# Shaping a helical minibinder against a Cdc37-family protein

The target is a Cdc37 Hsp90 binding domain-containing protein from Rotaria socialis, possibly just one domain of it.

Target sequence: MVGMIVLRVVQQNQLNLEKYGKCLDFDKSQQILEENIVLVCQEAYDYLVRWSINIAMDDDFVGMARVSNQALVIEFILKLIKNKKDGTIECTKAFFRRILTDGRYREDFRSEHHMLEQHINKRAQQQNGTVEAEDEKD

Starting 72-residue binder: SRRLRRLIARLRKAVRFYEGLLASVAAVAAENGGLSEEDRRDVRELSEDFRARIRRYTRRIREAERRLAARQ

Co-folded model of the target and the binder:
Amino acid sequence: MVGMIVLRVVQQNQLNLEKYGKCLDFDKSQQILEENIVLVCQEAYDYLVRWSINIAMDDDFVGMARVSNQALVIEFILKLIKNKKDGTIECTKAFFRRILTDGRYREDFRSEHHMLEQHINKRAQQQNGTVEAEDEKD
Amino acid sequence: SRRLRRLIARLRKAVRFYEGLLASVAAVAAENGGLSEEDRRDVRELSEDFRARIRRYTRRIREAERRLAARQ
Repeated sequence: MVGMIVLRVVQQNQLNLEKYGKCLDFDKSQQILEENIVLVCQEAYDYLVRWSINIAMDDDFVGMARVSNQALVIEFILKLIKNKKDGTIECTKAFFRRILTDGRYREDFRSEHHMLEQHINKRAQQQNGTVEAEDEKD
Repeated sequence: SRRLRRLIARLRKAVRFYEGLLASVAAVAAENGGLSEEDRRDVRELSEDFRARIRRYTRRIREAERRLAARQ
């Protein structure tokens, strides 16, 4: 029962999530999230990361960087929500304001994105069979 | 042989992922009475991208299956 409900919600919001994942413009990204605030959630982050891995399996590293950037935006907003009493919309606005005005925050974001890209590339290589899975258990 | 079977399973999982995405986009397109021209264009572009990726993964699956058969 719960799995069927979650599937319907994902299908209904999926076009907006996919448009968001491919968006290149900060202003448009902010608009999509504010108009579709349900997308600011862990499930959307997990979906975009999974999509990024599949893109990287197809050797599309530019596309992977695009979608993984959008996943990380959601993760940063979720951190603001966790650390503040403000609502999701307020934290969304705060993230986009801060990324535009605080160079250290931008540098932190870029550093985290690089690490996420490295993780995604490693997972894609494991899925393609070019790096052994479960190498940590050796 | 085991590595090829695992690769085939992972590629099939990737195909199922994109087939799910394509089905969701098609369902939105079928309810298109409220879609803007921008949304219709987005649906077409996403669908074309997903179909292209499914074709590439499917070719990789067929190649891996041929390699597996040749080893047996």

The site is mostly helical. On the target, Q14, L15, E18, K19, K22 and K28 form one stretch, Y47, R50, W51, N54, I55, M57, D58 and D60 another, and Q126, Q127, N128 and E132 a third. The binder meets them with two helices.

All structures and outcomes here are computed, not measured. Each candidate makes substitutions in the current lead, initially the starting binder, and is compared with it.

## 1. F17M and D42E

How does the binder fare with F17M in helix 1 and D42E in helix 2?

Prediction: The calculation disfavors the pair. In the lead, F17 rests against target Y47, R50, W51 and N54, while D42 forms a salt bridge with target K19. Methionine gives up the flat ring and glutamate lengthens the acid. No reliable pose emerges, so the cause stays uncertain.

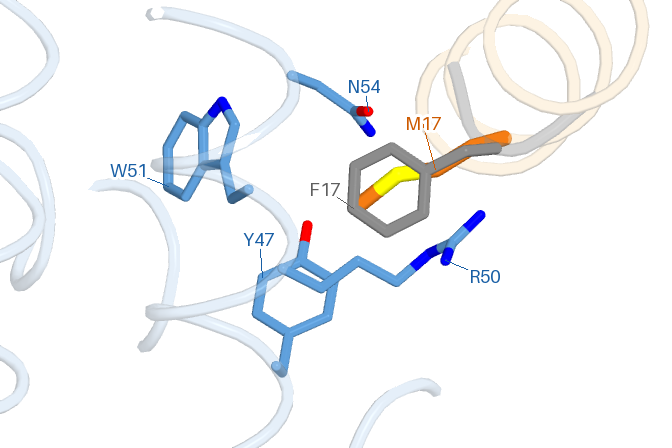
F17M beside target Y47, R50, W51 and N54, with the old side chain gray, the new one orange and target residues blue. Only one of the repeated predictions is pictured each time, with dashes for its possible hydrogen bonds; the text goes by what most predictions agree on, which may be fewer bonds.

## 2. L21V and R60N

What follows from shortening two side chains with L21V and R60N?

Prediction: This candidate is disfavored. Binder L21 lies against target E18 and Y47, and R60 hydrogen-bonds to target N128 and the M57 backbone. Asparagine may fall short of those partners, but the candidate's placement is too uncertain to tell.

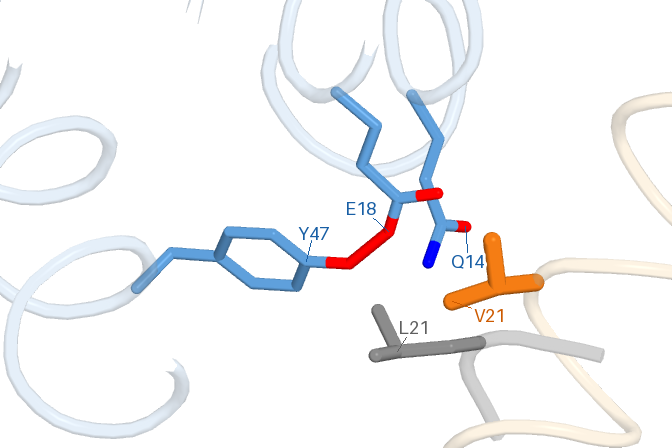
L21V with target Q14, E18 and Y47.

## 3. F17N and D39W

What if F17N removes a ring while D39W adds one?

Prediction: The exchange is disfavored. It puts a small polar group against the target's aromatic Y47 and W51 and removes the acid that pairs with target K19. Either could hurt, and no dependable pose is found.

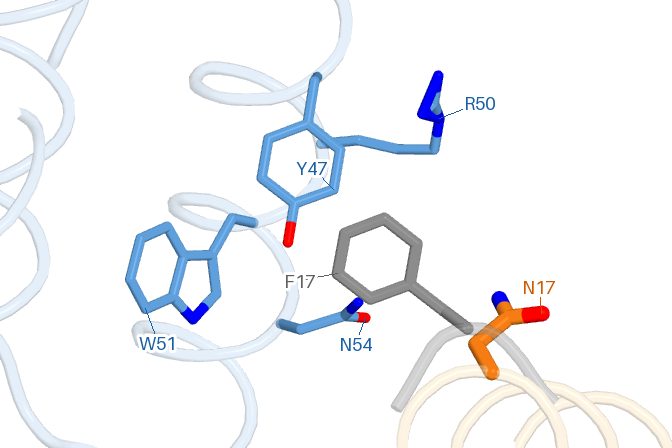
F17N with target Y47, R50, W51 and N54.

## 4. A14N and L46I

How do A14N in helix 1 and L46I in helix 2 compare?

Prediction: The calculation disfavors them. Binder A14 only grazes target N54 and M57, whereas L46 packs against target E18 and K22. Isoleucine branches nearer the backbone and might fit differently, but the model cannot place this candidate with confidence.

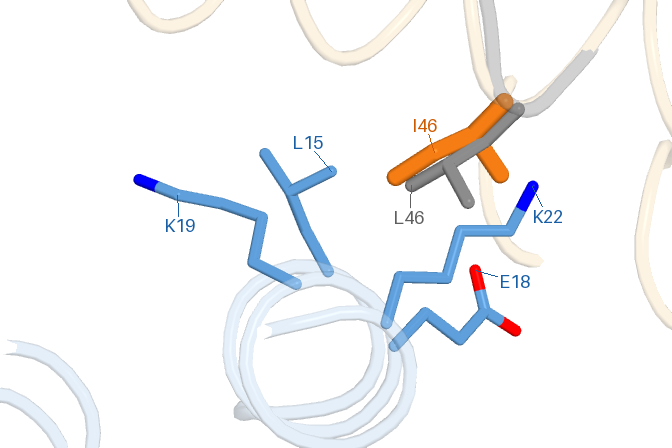
L46I with target L15, E18, K19 and K22.

## 5. V25L and V43I

What comes of enlarging two valines through V25L and V43I?

Prediction: The pair is strongly favored and becomes the current lead. Binder V25 only brushed target E18, and L25 also brushes L15. I43 packs against target L15, as V43 did. The extra carbons plausibly fill space around that leucine, though the contacts change little for so large a gain.

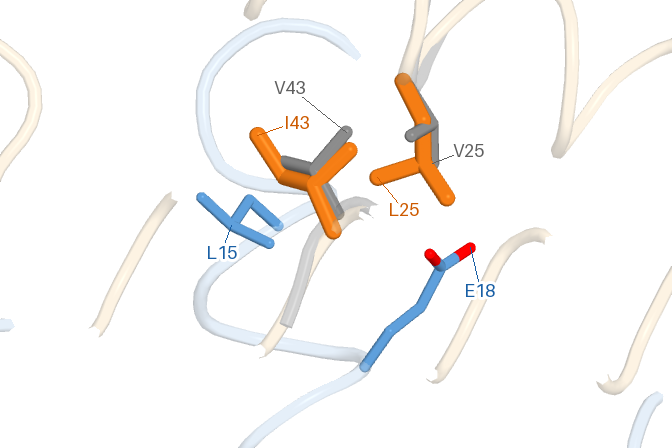
V43I and V25L with target L15 and E18.

## 6. L25V and R51E

What happens when L25V restores a valine and R51E reverses a charge?

Prediction: This is strongly disfavored. Binder position 25 stays in light contact with target L15 and E18, position 51 has no lasting target contact either way, and L21 gains packing against target E18. These contacts do not explain the drop. Lost bulk and altered charge are both possible causes.

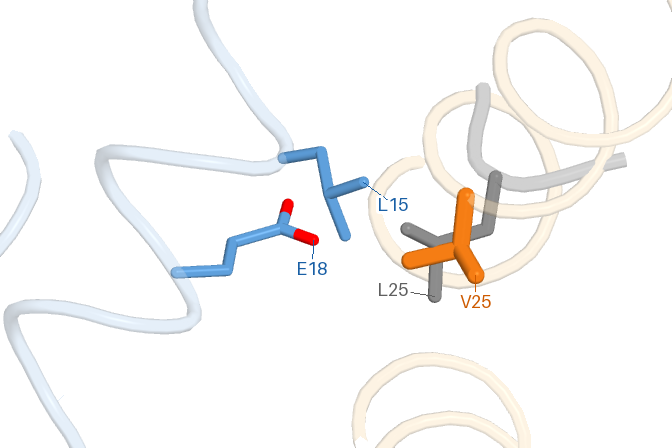
L25V with target L15 and E18.

## 7. F17R and I43V

Where do F17R and I43V leave the design?

Prediction: The calculation strongly disfavors them, and no reliable pose results. Arginine replaces a ring that sat against target R50, W51 and N54, and might be repelled by R50. Valine meanwhile trims the side chain facing target L15.

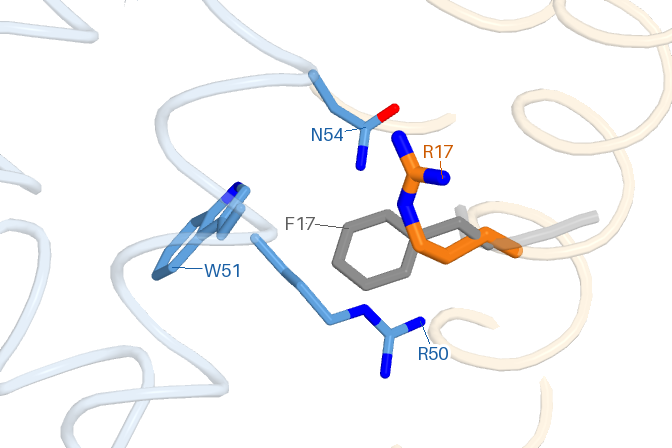
F17R overlaid on the lead's pose, with target R50, W51 and N54.

## 8. F17L and L21A

How does helix 1 respond to F17L and L21A?

Prediction: The candidate is strongly disfavored. Both substitutions shrink nonpolar side chains, one facing target R50, W51 and N54, the other target Y47. Too little may remain to cover this patch, but the uncertain pose prevents a firm explanation.

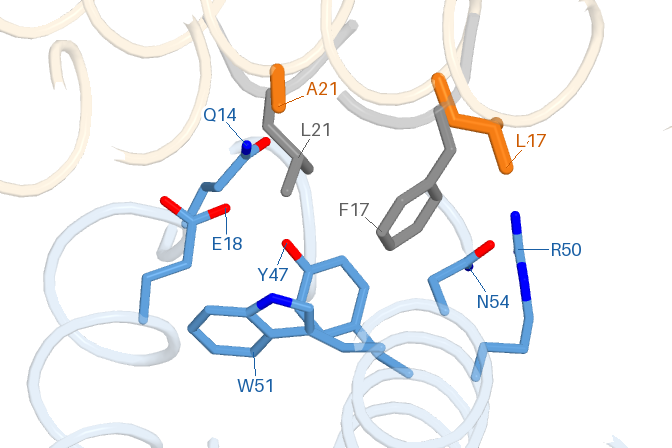
F17L and L21A overlaid on the lead's pose, with target Q14, E18, Y47, R50, W51 and N54.

## 9. R53Y and R60N

What is the effect of replacing two helix 2 arginines with R53Y and R60N?

Prediction: They are strongly disfavored. Binder R53 formed salt bridges with target D58 and D60, while Y53 simply packs against N54. N60 bonds to the target's Q127 backbone instead of M57 and N128. The binder shifts, gaining some contacts but losing those of L7 and R10 with target Q126 to N128. The arginines probably help hold it in register.

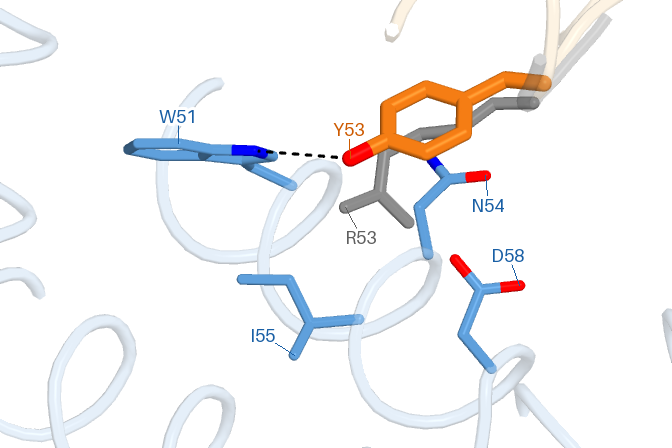
R53Y, the old binder overlaid on the new pose, with target W51, N54, I55 and D58.

## 10. Y18W and L46N

How do a larger ring from Y18W and an amide from L46N fare?

Prediction: The calculation disfavors the combination. Binder W18 keeps target W51 and N54 and adds I55, while N46 trades packing for hydrogen bonds to target E18 and K22. Binder R53 and R56 lose packing against target I55 and D58, respectively. The new contacts apparently fail to repay those losses.

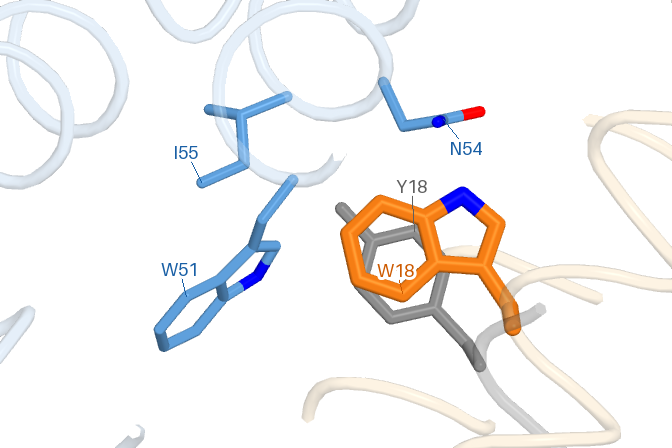
Y18W with target W51, N54 and I55.

## 11. S24D and F50Y

What does adding polar groups through S24D and F50Y do?

Prediction: It is strongly disfavored. Binder S24 hydrogen-bonded to target Q14, which D24 only packs against. Y50 keeps the ring's contacts with target E18 and W51 and adds a hydrogen bond to E18. Shielding the new hydroxyl from water, or bringing an acid near E18, may cost more than that bond returns.

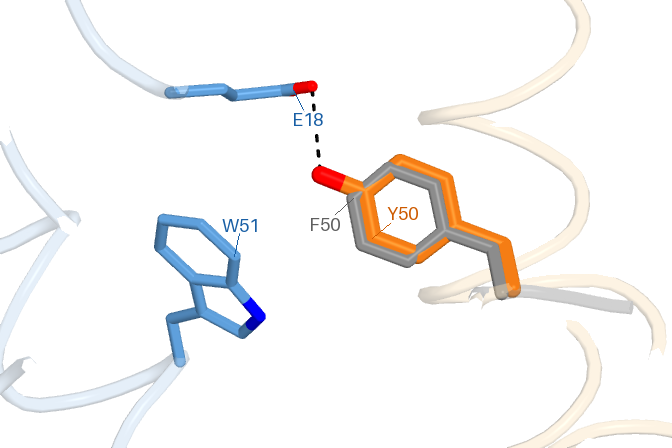
F50Y with target E18 and W51.

## 12. F50L and R56L

What if helix 2 takes two leucines, F50L and R56L?

Prediction: The calculation strongly disfavors this. Binder L50 loses steady contact with target E18 and W51, and L56 touches target D58 without the former salt bridge. Binder Y18 also leaves W51, bonding to the target's N54 and I55 backbone. Both aromatic packing and charge pairing appear to suffer.

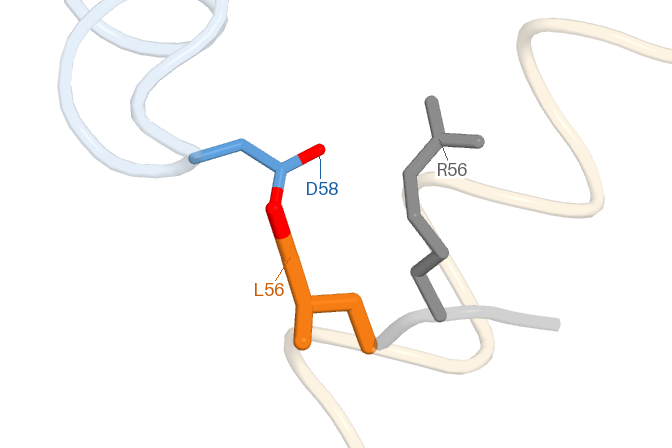
R56L with target D58.

## 13. A14N and Y57F

How does A14N fare when paired with Y57F?

Prediction: This candidate is favored and becomes the current lead. Binder N14 packs against target M57, which alanine hardly reached. F57 stays on target M57 and D58 but gives up tyrosine's hydrogen bond to the N54 backbone, and binder R10 loses its bond to target Q126. Closer packing around the methionine may compensate. A14N also appeared in candidate 4, so its partner substitution seems to matter.

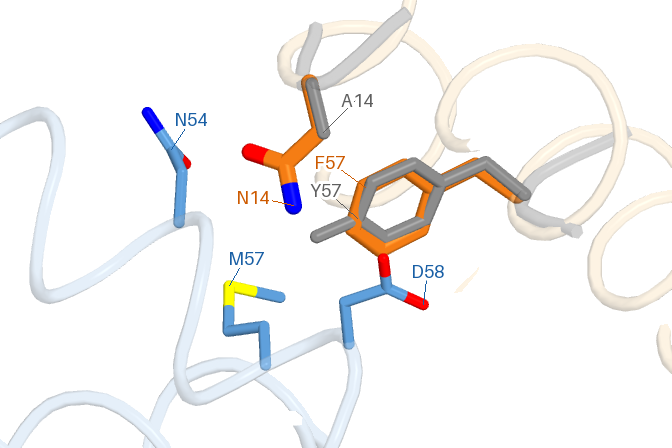
Y57F and A14N with target N54, M57 and D58.

## 14. S24G and R53S

What results from paring back two side chains with S24G and R53S?

Prediction: The pair is strongly disfavored. Binder position 24 hardly touches target Q14 before or after. S53 escapes the like charge of target K22 but loses packing on I55 and salt bridges to D58 and D60, which is the likelier source of the drop.

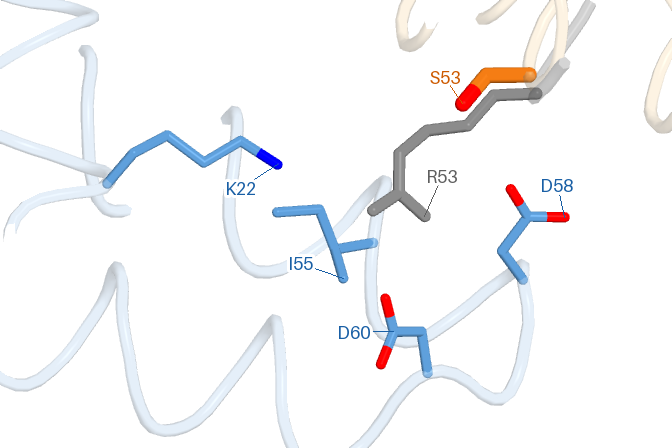
R53S with target K22, I55, D58 and D60.

## 15. L21A and S24G

What happens when L21A and S24G come together in helix 1?

Prediction: The calculation favors them, making this the current lead. Binder A21 only grazes target Y47, where leucine packed, and G24 remains marginal at target Q14. Binder L25 now packs against target L15, and N14 against N54, which F17 leaves. Smaller residues may let the helix settle closer. Their earlier poor showings came alongside changes at F17 or R53.

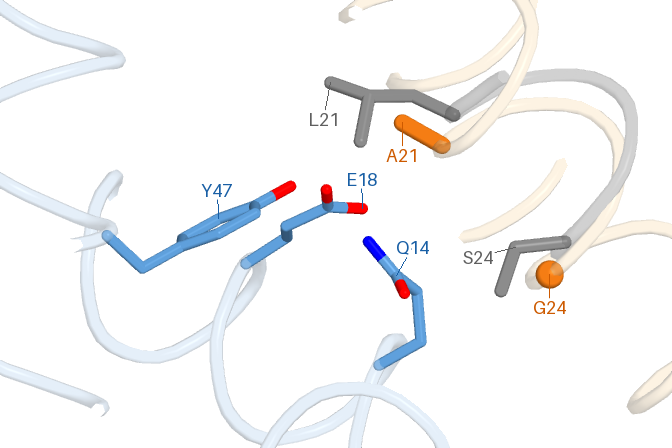
L21A and S24G with target Q14, E18 and Y47.

## 16. F17L and R60E

How does the binder take F17L with the charge reversal R60E?

Prediction: It is strongly disfavored, with no trustworthy pose. Leucine removes the ring from target Y47, R50 and W51. Glutamate cannot donate arginine's hydrogen bonds to target M57 and N128, and it adds negative charge near D58. Either could be responsible.

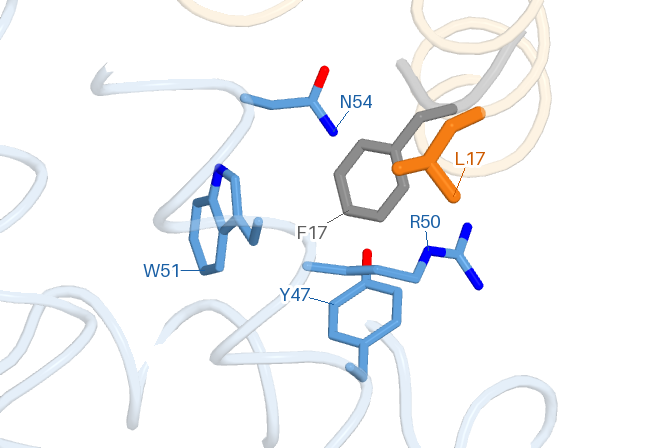
F17L overlaid on the lead's pose, with target Y47, R50, W51 and N54.

## 17. L7M and N14H

What do L7M and N14H bring to helix 1?

Prediction: The calculation disfavors them. Binder H14 keeps packing against target N54 and M57 and adds hydrogen bonds to N54 and Q127. M7, however, only skims target N128, where leucine packed. That loss may outweigh the new bonds, or histidine may fit less comfortably.

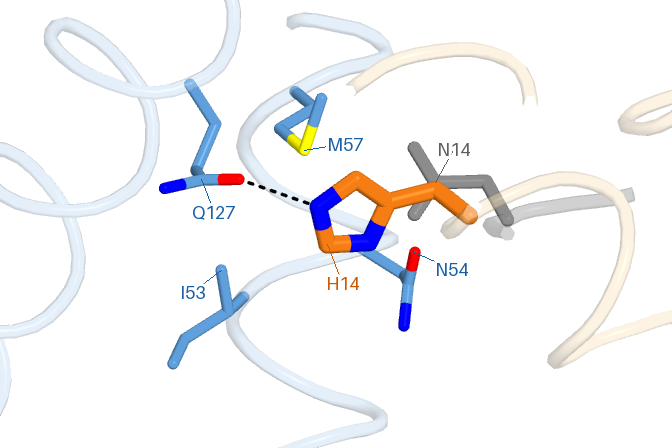
N14H with target I53, N54, M57 and Q127.

## 18. L7Q and R53K

How do L7Q and the charge-preserving R53K compare with the lead?

Prediction: They are disfavored. Binder Q7 swaps packing against target N128 for a hydrogen bond to its backbone. K53 keeps the salt bridges to target D58 and D60 but packs against D58 instead of I55. Despite small packing gains elsewhere, leucine and arginine seem to fit these surfaces better.

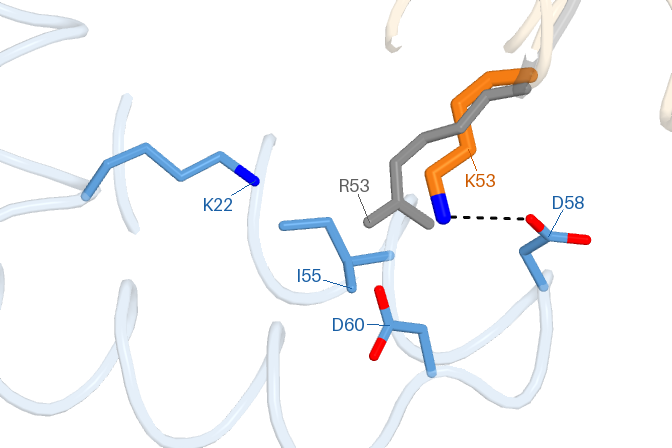
R53K with target K22, I55, D58 and D60.

## What the predictions favor

The best design is candidate 15, carrying A14N, L21A, S24G, V25L, V43I and Y57F. The calculation strongly favors it over the start and models its interface with confidence.

Final sequence: SRRLRRLIARLRKNVRFYEGALAGLAAVAAENGGLSEEDRRDIRELSEDFRARIRRFTRRIREAERRLAARQ

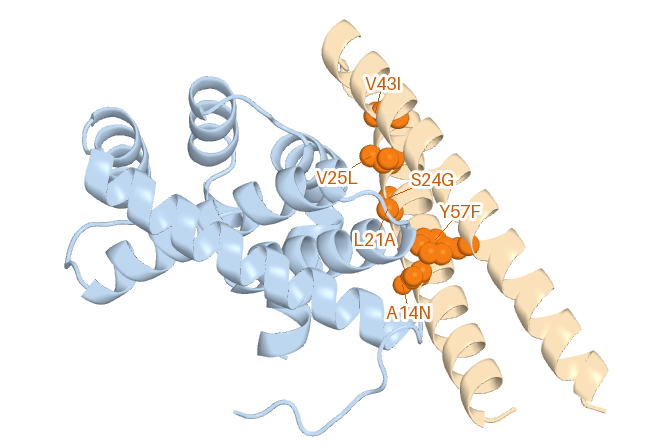
The final complex, with the target pale blue, the binder pale orange and side chains that differ from the start as orange spheres.

Because substitutions came in pairs, preferences at single positions are inferences. The predictions favor binder rings F17, Y18 and F50 around target W51, and every candidate that replaced F17 lacked a reliable pose. They favor larger nonpolar side chains, L25 and I43, at target L15, with N14 and F57 against target M57. Binder L7 and L46 suit their polar partners, target N128 and E18/K22, through packing, while small residues at binder positions 21 and 24 work well together.

Around this packing, the favored design matches charges. Binder E38, D39, D42 and D49 face target K28, K19 and K22, while R53 and R56 meet the acidic D58/D60 patch. Binder R3, R10 and R60 add polar contacts near the target's C-terminal end.

The predictions discourage removing the central rings, stripping the arginines at 53, 56 or 60, and trading established packing for extra hydrogen bonds.